Designing a minibinder against an archaeal metal-dependent transcriptional regulator

Target, a metal-dependent transcriptional regulator from a Thermoproteota archaeon (possibly a single domain): MITRAMEDYLETIYWLSKEKGSAKVSDISQTMGVRLPSVSEMMKRLKDKGLVEYEPYGEVTLTEKGREVAMRIAARHELLASFFMALGVEKKIALEDACKVEHDLHPDTLKRLRTFIKFVAERSMFSKFSEYVSEEEEG

Starting binder, 78 residues: DDDDDSNSIDTILYLKLLADEYATAVVEDDDDDDDAKKRKKELGEKAKSKAEEALKKSGNGEVKETAQAVIDFVEYFQ

Predicted structure:
């Protein structure tokens, strides 16, 4: 079973690899605010689960399976952040809140939320809500 | 710029929802489970089709960027 902490590391590795071409242990430490020994310990655990390739003092890379998991986590966070932005929340705040919501809400609540998002988007109602919010703020 | 941008928020969200569903199906894909393989294939085709439609119809840069990202994502795992 992949823990929440493992998911956070996998997503961080994914974004660092995408943005910088590589994911160094030092970059992961800096991004997550976690000390290097703790990052190294987690990399060993992820390697044992077949999710990363890692050598001491080297770069961390996602395996095919690790990339699949990381991309699913990233996609879910992006969906939630986009939902908050559709409500009118600023992008940086929306990204932070998406992480909190996924962390703290029961999986069944998140499932229902995704269904609600689908229902509303298919009916073009987020655009109407955006107009409503604009009118409220002008008044 | 009257080319429909009124629905861009909804389009972006729907595309990201399809990407989320596909990403879940990719992780749940199992060589020994024909139903899981079929679900991955169906969701990938749906996500790519909707993204391609959005690319053709939208004049909105963020919609186009989102749609292209979904196409690239699906093609990576096909």
């Amino acid at each position: 079973m992949i823990t929440r902490a493992m998911e956070d590391y996998l997503e961080t590795i994914y974004w660092l690899s995408k943005e910088k071409g590589s994911a160094k242990v030092s970059d992961i430490s800096q991004t997550m605010g976690v000390r290097l020994p703790s990052v190294s310990e987690m990399m060993k655990r992820l390697k044992d689960k077949g999710l990363v390739e890692y050598e001491p003092y080297g770069e961390v890379t996602l395996t095919e399976k690790g990339r699949e998991v990381a991309m699913r986590i990233a996609a879910r966070h992006e969906l939630l952040a986009s939902f908050f932005m559709a409500l009118g929340v600023e992008k940086k705040i929306a990204l932070e809140d998406a992480c909190k919501v996924e962390h703290d809400l029961h999986p069944d609540t998140l499932k229902r939320l995704r269904t609600f998002i689908k229902f509303v988007a298919e009916r073009s109602m987020f655009s109407k809500f955006s107009e409503y919010v604009s009118e409220e703020e002008e008044g | 710029d009257d080319d429909d941008d009124s629905n861009s928020i909804d389009t972006i969200l729907y595309l990201k929802l399809l990407a989320d569903e596909y990403a879940t199906a990719v992780v749940e894909d199992d060589d020994d489970d024909d139903d899981a393989k079929k679900r991955k294939k169906e969701l990938g085709e749906k996500a790519k089709s909707k993204a391609e439609e959005a690319l053709k119809k939208s004049g909105n840069g963020e919609v186009k960027e989102t749609a292209q990202a979904v196409i690239d994502f699906v093609e990576y795992f096909q």

The site was mostly helical. The binder's first helix ran from target K65 and R72, past L79 and K118, to F126 and S127, while its third helix lay against target R67, E68 and M71. Every structure here, and every gain, loss or tie, is a computational estimate rather than a measurement. Each round modified the incumbent, the best design so far.

Round 1. The first substitutions were N7D/L13R. Binder N7 had grazed target S124 and S127, while L13 sat against target S82, F83, A86 and F126. The variant's predicted affinity sank far below the incumbent's. No reliable binding arrangement emerged, plausibly because a long, charged arginine suited this largely nonpolar pocket poorly.

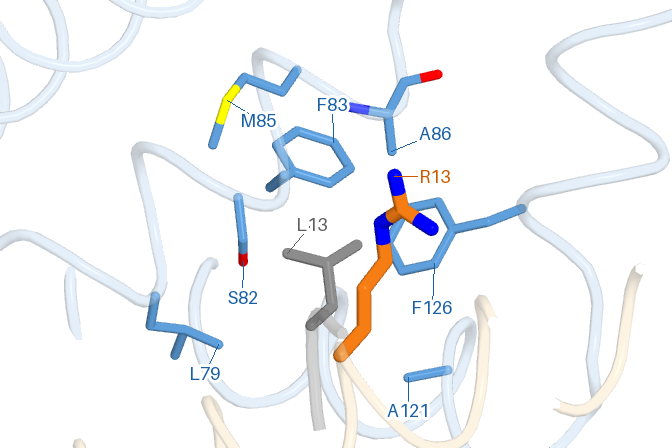
L13R near target S82, F83, A86 and F126, with the old side chain gray, the new one orange and target residues blue. These views use one predicted model apiece and draw its polar contacts as dashes; a bond that most other predictions lack is treated as absent in the text.

Round 2. L13H/T24Y changed the same pocket leucine and a threonine that brushed target R72. The computed consequence was greatly weakened binding. H13 hydrogen-bonded to target S82 and reached A121 but lost A86, and Y24 leaned on target R72. These contacts alone did not explain so large a drop.

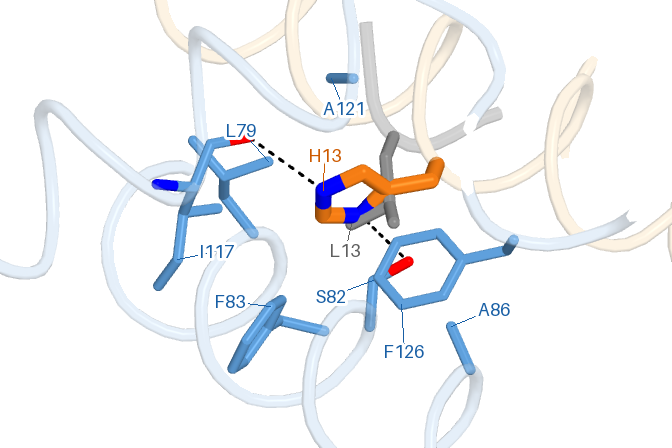
L13H among target S82, F83, A86, A121 and F126.

Round 3. L13W/F73A replaced the pocket leucine and a phenylalanine resting on target M71. For this variant, modelled affinity declined. W13 reached target I117 and A121, A73 made no lasting contact, and binder D10 lost its hydrogen bond to the target M125 backbone. Crowding at 13 or the missing ring at 73 could have been responsible.

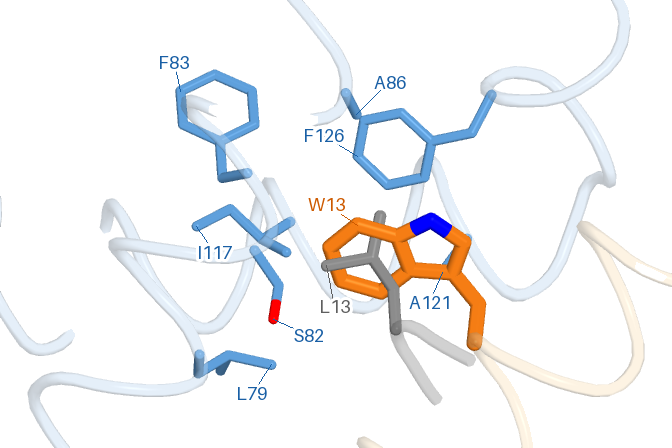
L13W among target S82, F83, I117, A121 and F126.

Round 4. D10S/L13Y paired a pocket substitution with a change to binder D10, which had hydrogen-bonded to the backbone of target M125, F126 and S127. Predicted affinity fell far below the incumbent's. The complex could not be modelled with confidence. Serine probably could not replace a carboxylate holding that loop, and tyrosine may have overfilled the pocket.

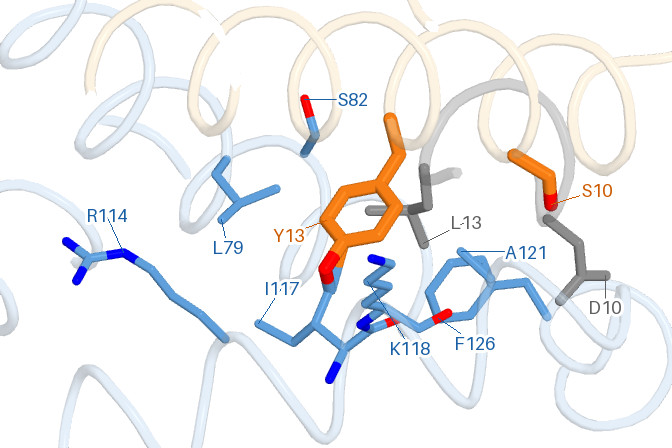
D10S/L13Y with target S82, I117, A121 and F126.

Round 5. Y14E/L17Q altered binder Y14, which lay against target K118 and E122, and L17, which touched target L79 and K118. The expected consequence was much weaker binding, and the binder found no dependable placement. Both substitutions removed nonpolar surface, and E14 may also have been repelled by target E122.

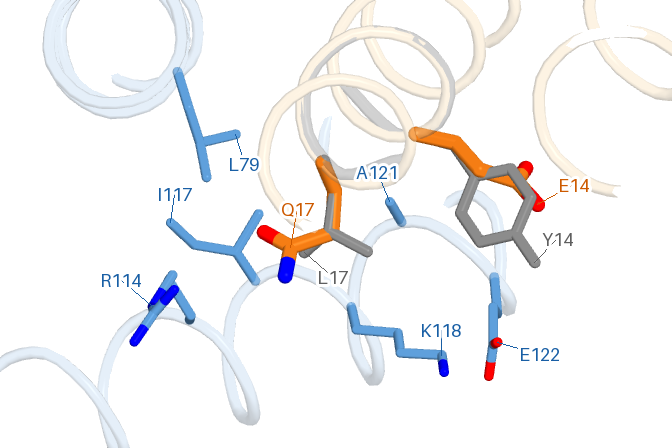
Y14E/L17Q, laid onto the earlier design's pose, with target L79, K118 and E122.

Round 6. L13A/T24D returned to the pocket leucine and the threonine beside target R72. For this variant, predicted affinity held steady. A13 kept only target F126, while D24 formed a salt bridge with target R114. The new charge pair may have offset the lost packing, but the tie was not enough to replace the incumbent.

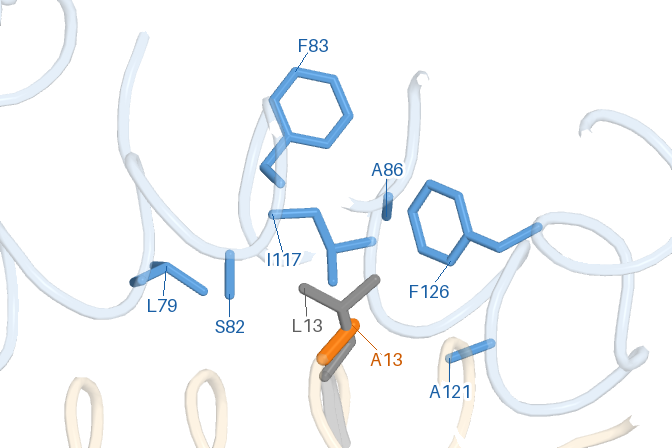
L13A with target S82, F83, A86 and F126.

Round 7. N7V/D10M changed the asparagine at the interface's edge and the aspartate holding the target's M125–S127 stretch. Computed affinity dropped below the incumbent's. V7 had no stable partner, and M10 touched target S124 and F126 without any of the former hydrogen bonds. As with serine, losing the carboxylate was a likely cost.

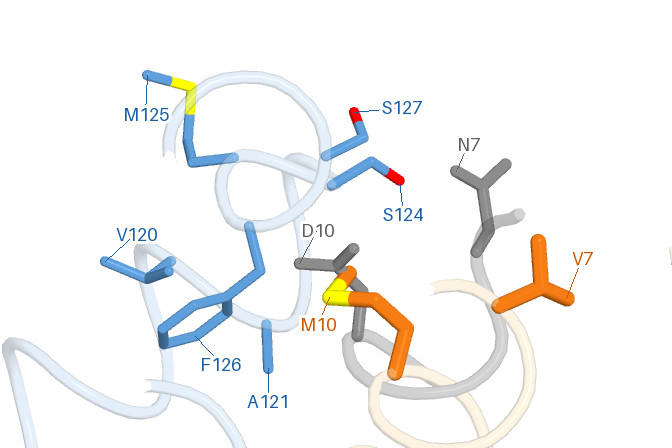
N7V/D10M beside target S124, M125, F126 and S127.

Round 8. L13F/L17F exchanged two binder leucines, one by target F83 and F126, the other by target L79 and K118. The predicted consequence was severely weakened binding. No convincing complex formed. Both positions remained hydrophobic, which suggested trouble with size or shape at one or both.

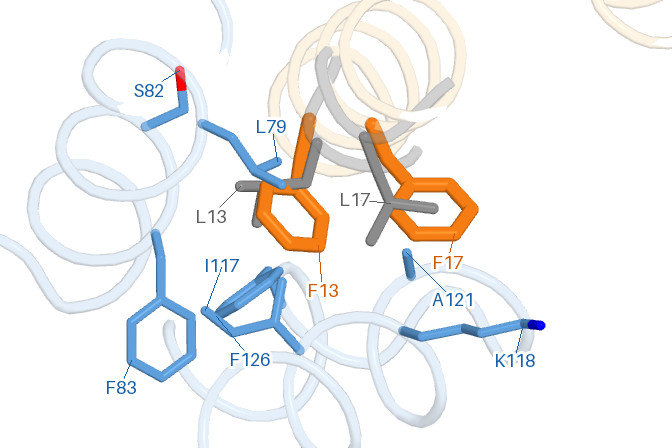
L13F/L17F with target L79, F83, K118 and F126.

Round 9. L13H/E21Y combined histidine in place of the pocket leucine with a change to binder E21, which had skimmed target K118. Modelled affinity declined steeply, and the binder's placement became uncertain. Histidine had now fared badly with two different partners, making it the likelier cause, although E21Y also removed an acid near a lysine.

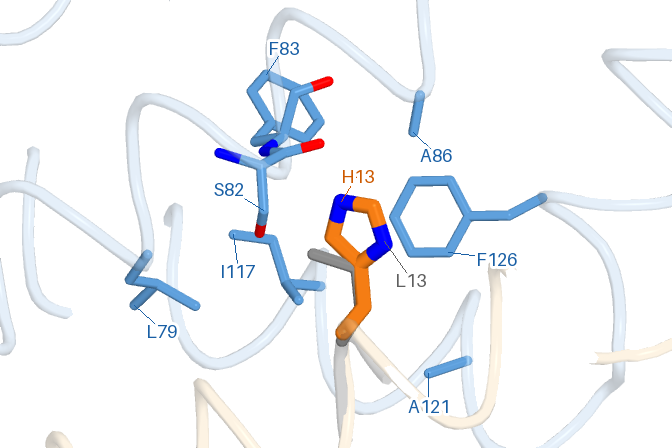
L13H with target L79, S82, F83, A86 and F126.

Round 10. F73W/Y76E altered the third helix, where binder F73 touched target M71 and Y76 hydrogen-bonded to target R67. Predicted affinity rose above the incumbent's. W73 spread across target M71, A74, A75 and Y14, hydrogen-bonding to that tyrosine, and E76 formed a salt bridge with target R67. Binder Y22 and A23 also gained contact with target M71. Broader packing and charge pairing may both have helped, and this variant became the incumbent.

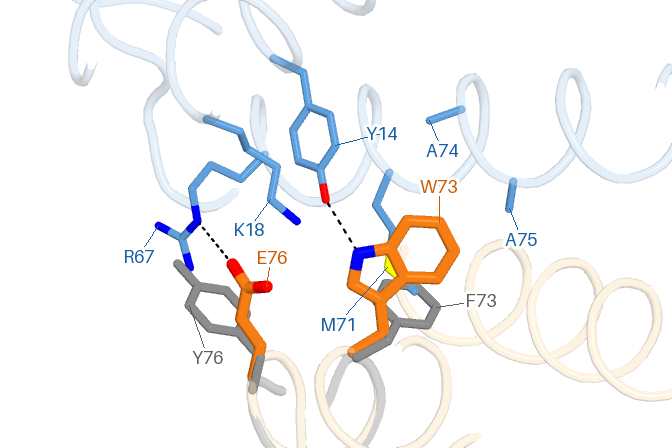
F73W/Y76E with target Y14, R67, M71, A74 and A75.

Round 11. S6N/V27I changed two binder residues with backbone hydrogen bonds, S6 to target S127 and V27 to target K65. V27 also touched target E68 and R72. The computed consequence was preserved binding. N6 kept its bond, while I27 lost the K65 bond and picked up target V69, perhaps an even trade. The incumbent stayed.

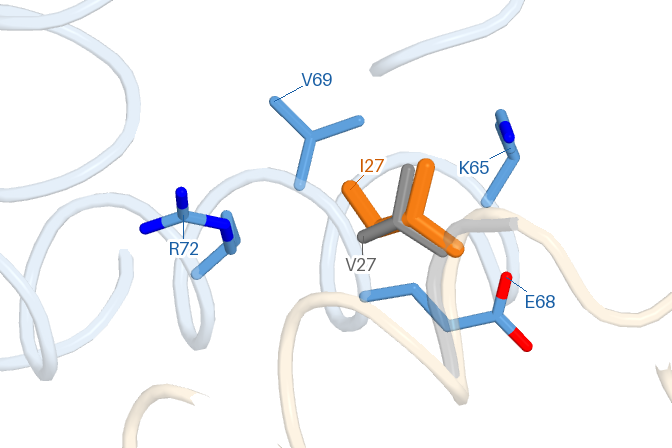
V27I with target K65, E68, V69 and R72.

Round 12. A23E/F77V replaced binder A23, nestled against target M71 and R72, and F77, which covered target R67, E68 and M71. For this variant, expected affinity declined sharply. E23 added target A75 but formed no salt bridge with R72, and V77 only grazed target E64. Binder V26 and V27 lost target E68, suggesting that this whole end had loosened.

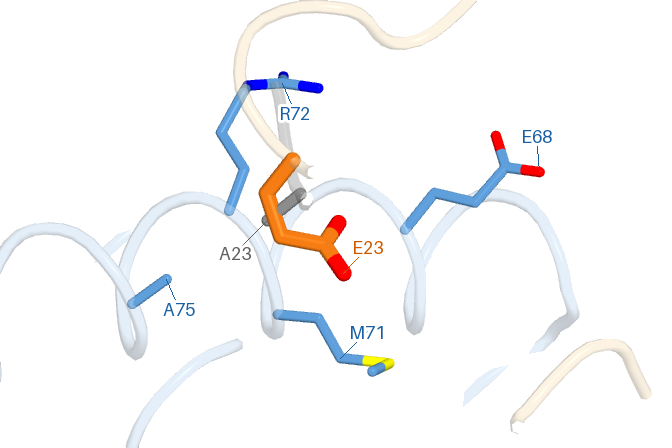
A23E with target E68, M71, R72 and A75.

Round 13. Y14F/V26I altered binder Y14, which touched target K118 and by then hydrogen-bonded to target E122, and V26, which met target E68. Predicted affinity sank below the incumbent's. F14 kept only a contact with E122, without the hydrogen bond, and I26 still met E68. Binder Y22 and A23 lost target M71, and W73 lost its hydrogen bond, so the missing hydroxyl was not the only possible cause.

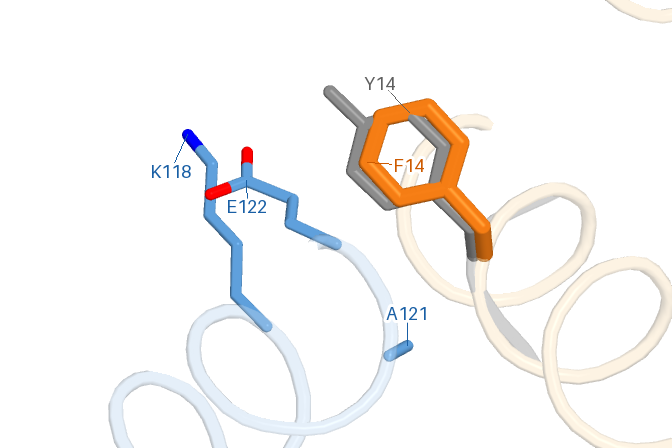
Y14F with target K118, A121 and E122.

Round 14. V26I/F77Y changed the valine by target E68 again, along with the phenylalanine over target R67, E68 and M71. The modelled consequence was weakened binding. Y77 lost R67, and binder Y22, A23 and W73 suffered the same losses as in round 13. That repetition pointed to the shared V26I, whose extra bulk may have nudged its neighbors.

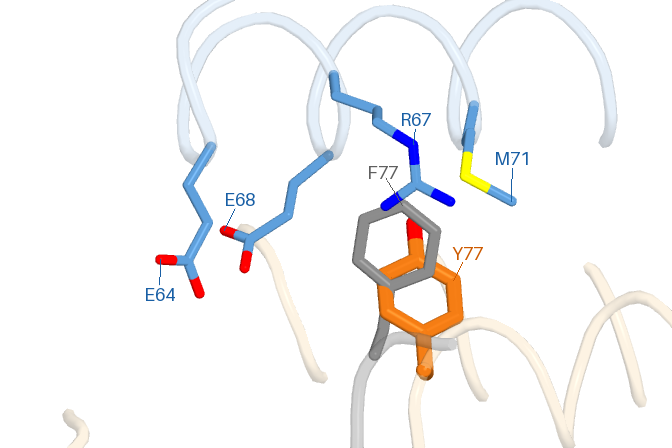
F77Y with target E64, R67, E68 and M71.

Round 15. A23V/W73M replaced the alanine against target M71 and R72 and the tryptophan spanning target Y14, M71, A74 and A75. For this variant, predicted affinity declined. V23 kept the alanine's partners, but M73 retained only M71. Losing the indole's broad face and hydrogen bond seemed the likelier explanation.

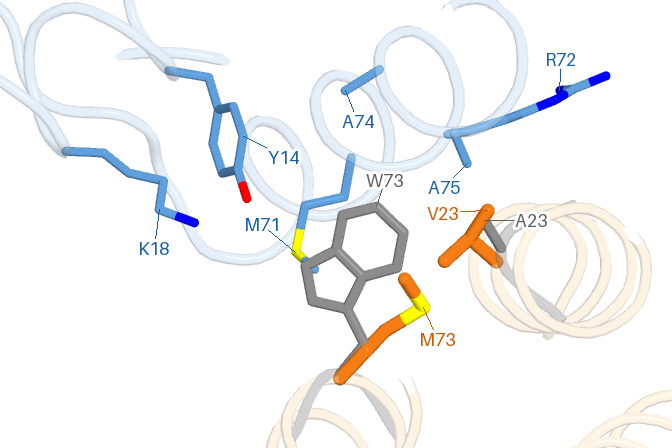
A23V/W73M with target Y14, M71, R72, A74 and A75.

Round 16. L13V/T24E changed the leucine lying among target S82, F83, A86, I117 and F126, and the threonine near target R72. Computed affinity climbed above the incumbent's. V13 touched target S82, A121 and F126, while E24 lay along target R72 and formed a salt bridge with R114. Binder D20 gained target A75 and a hydrogen bond to the R76 backbone. The smaller valine may have let the helix settle while glutamate added attraction, and both were kept.

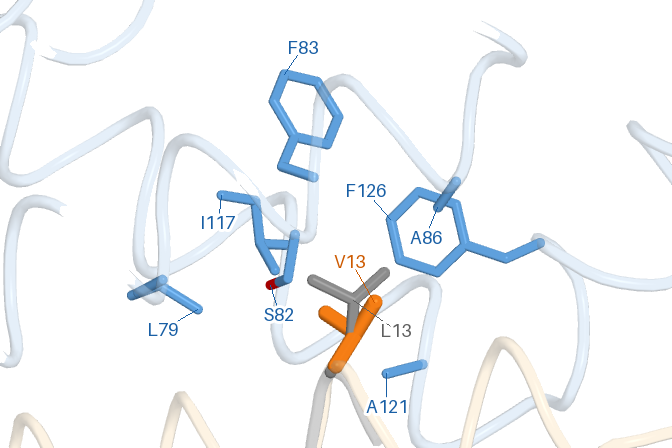
L13V with target S82, F83, A86, A121 and F126.

The best design overall carried L13V/T24E/F73W/Y76E and was predicted to bind far better than the start, with a confidently modelled interface.

Final binder: DDDDDSNSIDTIVYLKLLADEYAEAVVEDDDDDDDAKKRKKELGEKAKSKAEEALKKSGNGEVKETAQAVIDWVEEFQ

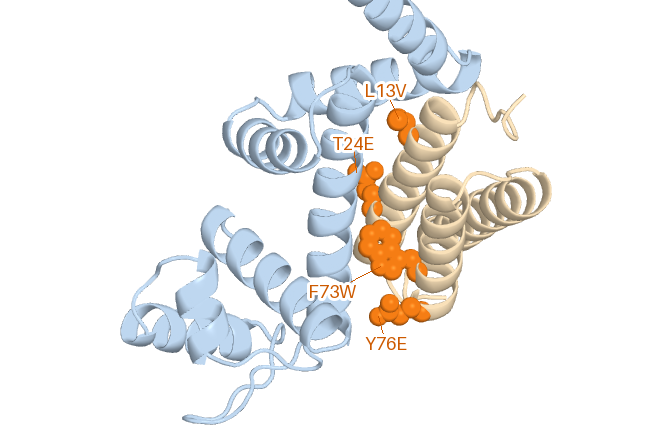
The final complex, with the target pale blue, the binder pale orange and side chains that differ from the start as orange spheres.

Because substitutions came in pairs, preferences at single positions remained inferences. Along the binder's first helix, the predictions favored aspartate at 10 to hold the target's M125–S127 backbone, and compact aliphatic residues at 9, 13 and 17 against the surface around target L79, A86 and F126. They supported keeping binder Y14 beside target E122, and acids at 20, 21 and 24 facing target R72, R114 and K118.

Around target M71, the predictions favored binder W73 and F77 for broad aromatic contact, E76 opposite target R67, and the small A23 and V26 alongside. They argued against rings or arginine at binder position 13, replacing D10, making 14 and 17 more polar together, enlarging V26, and shrinking the aromatics at 73 or 77.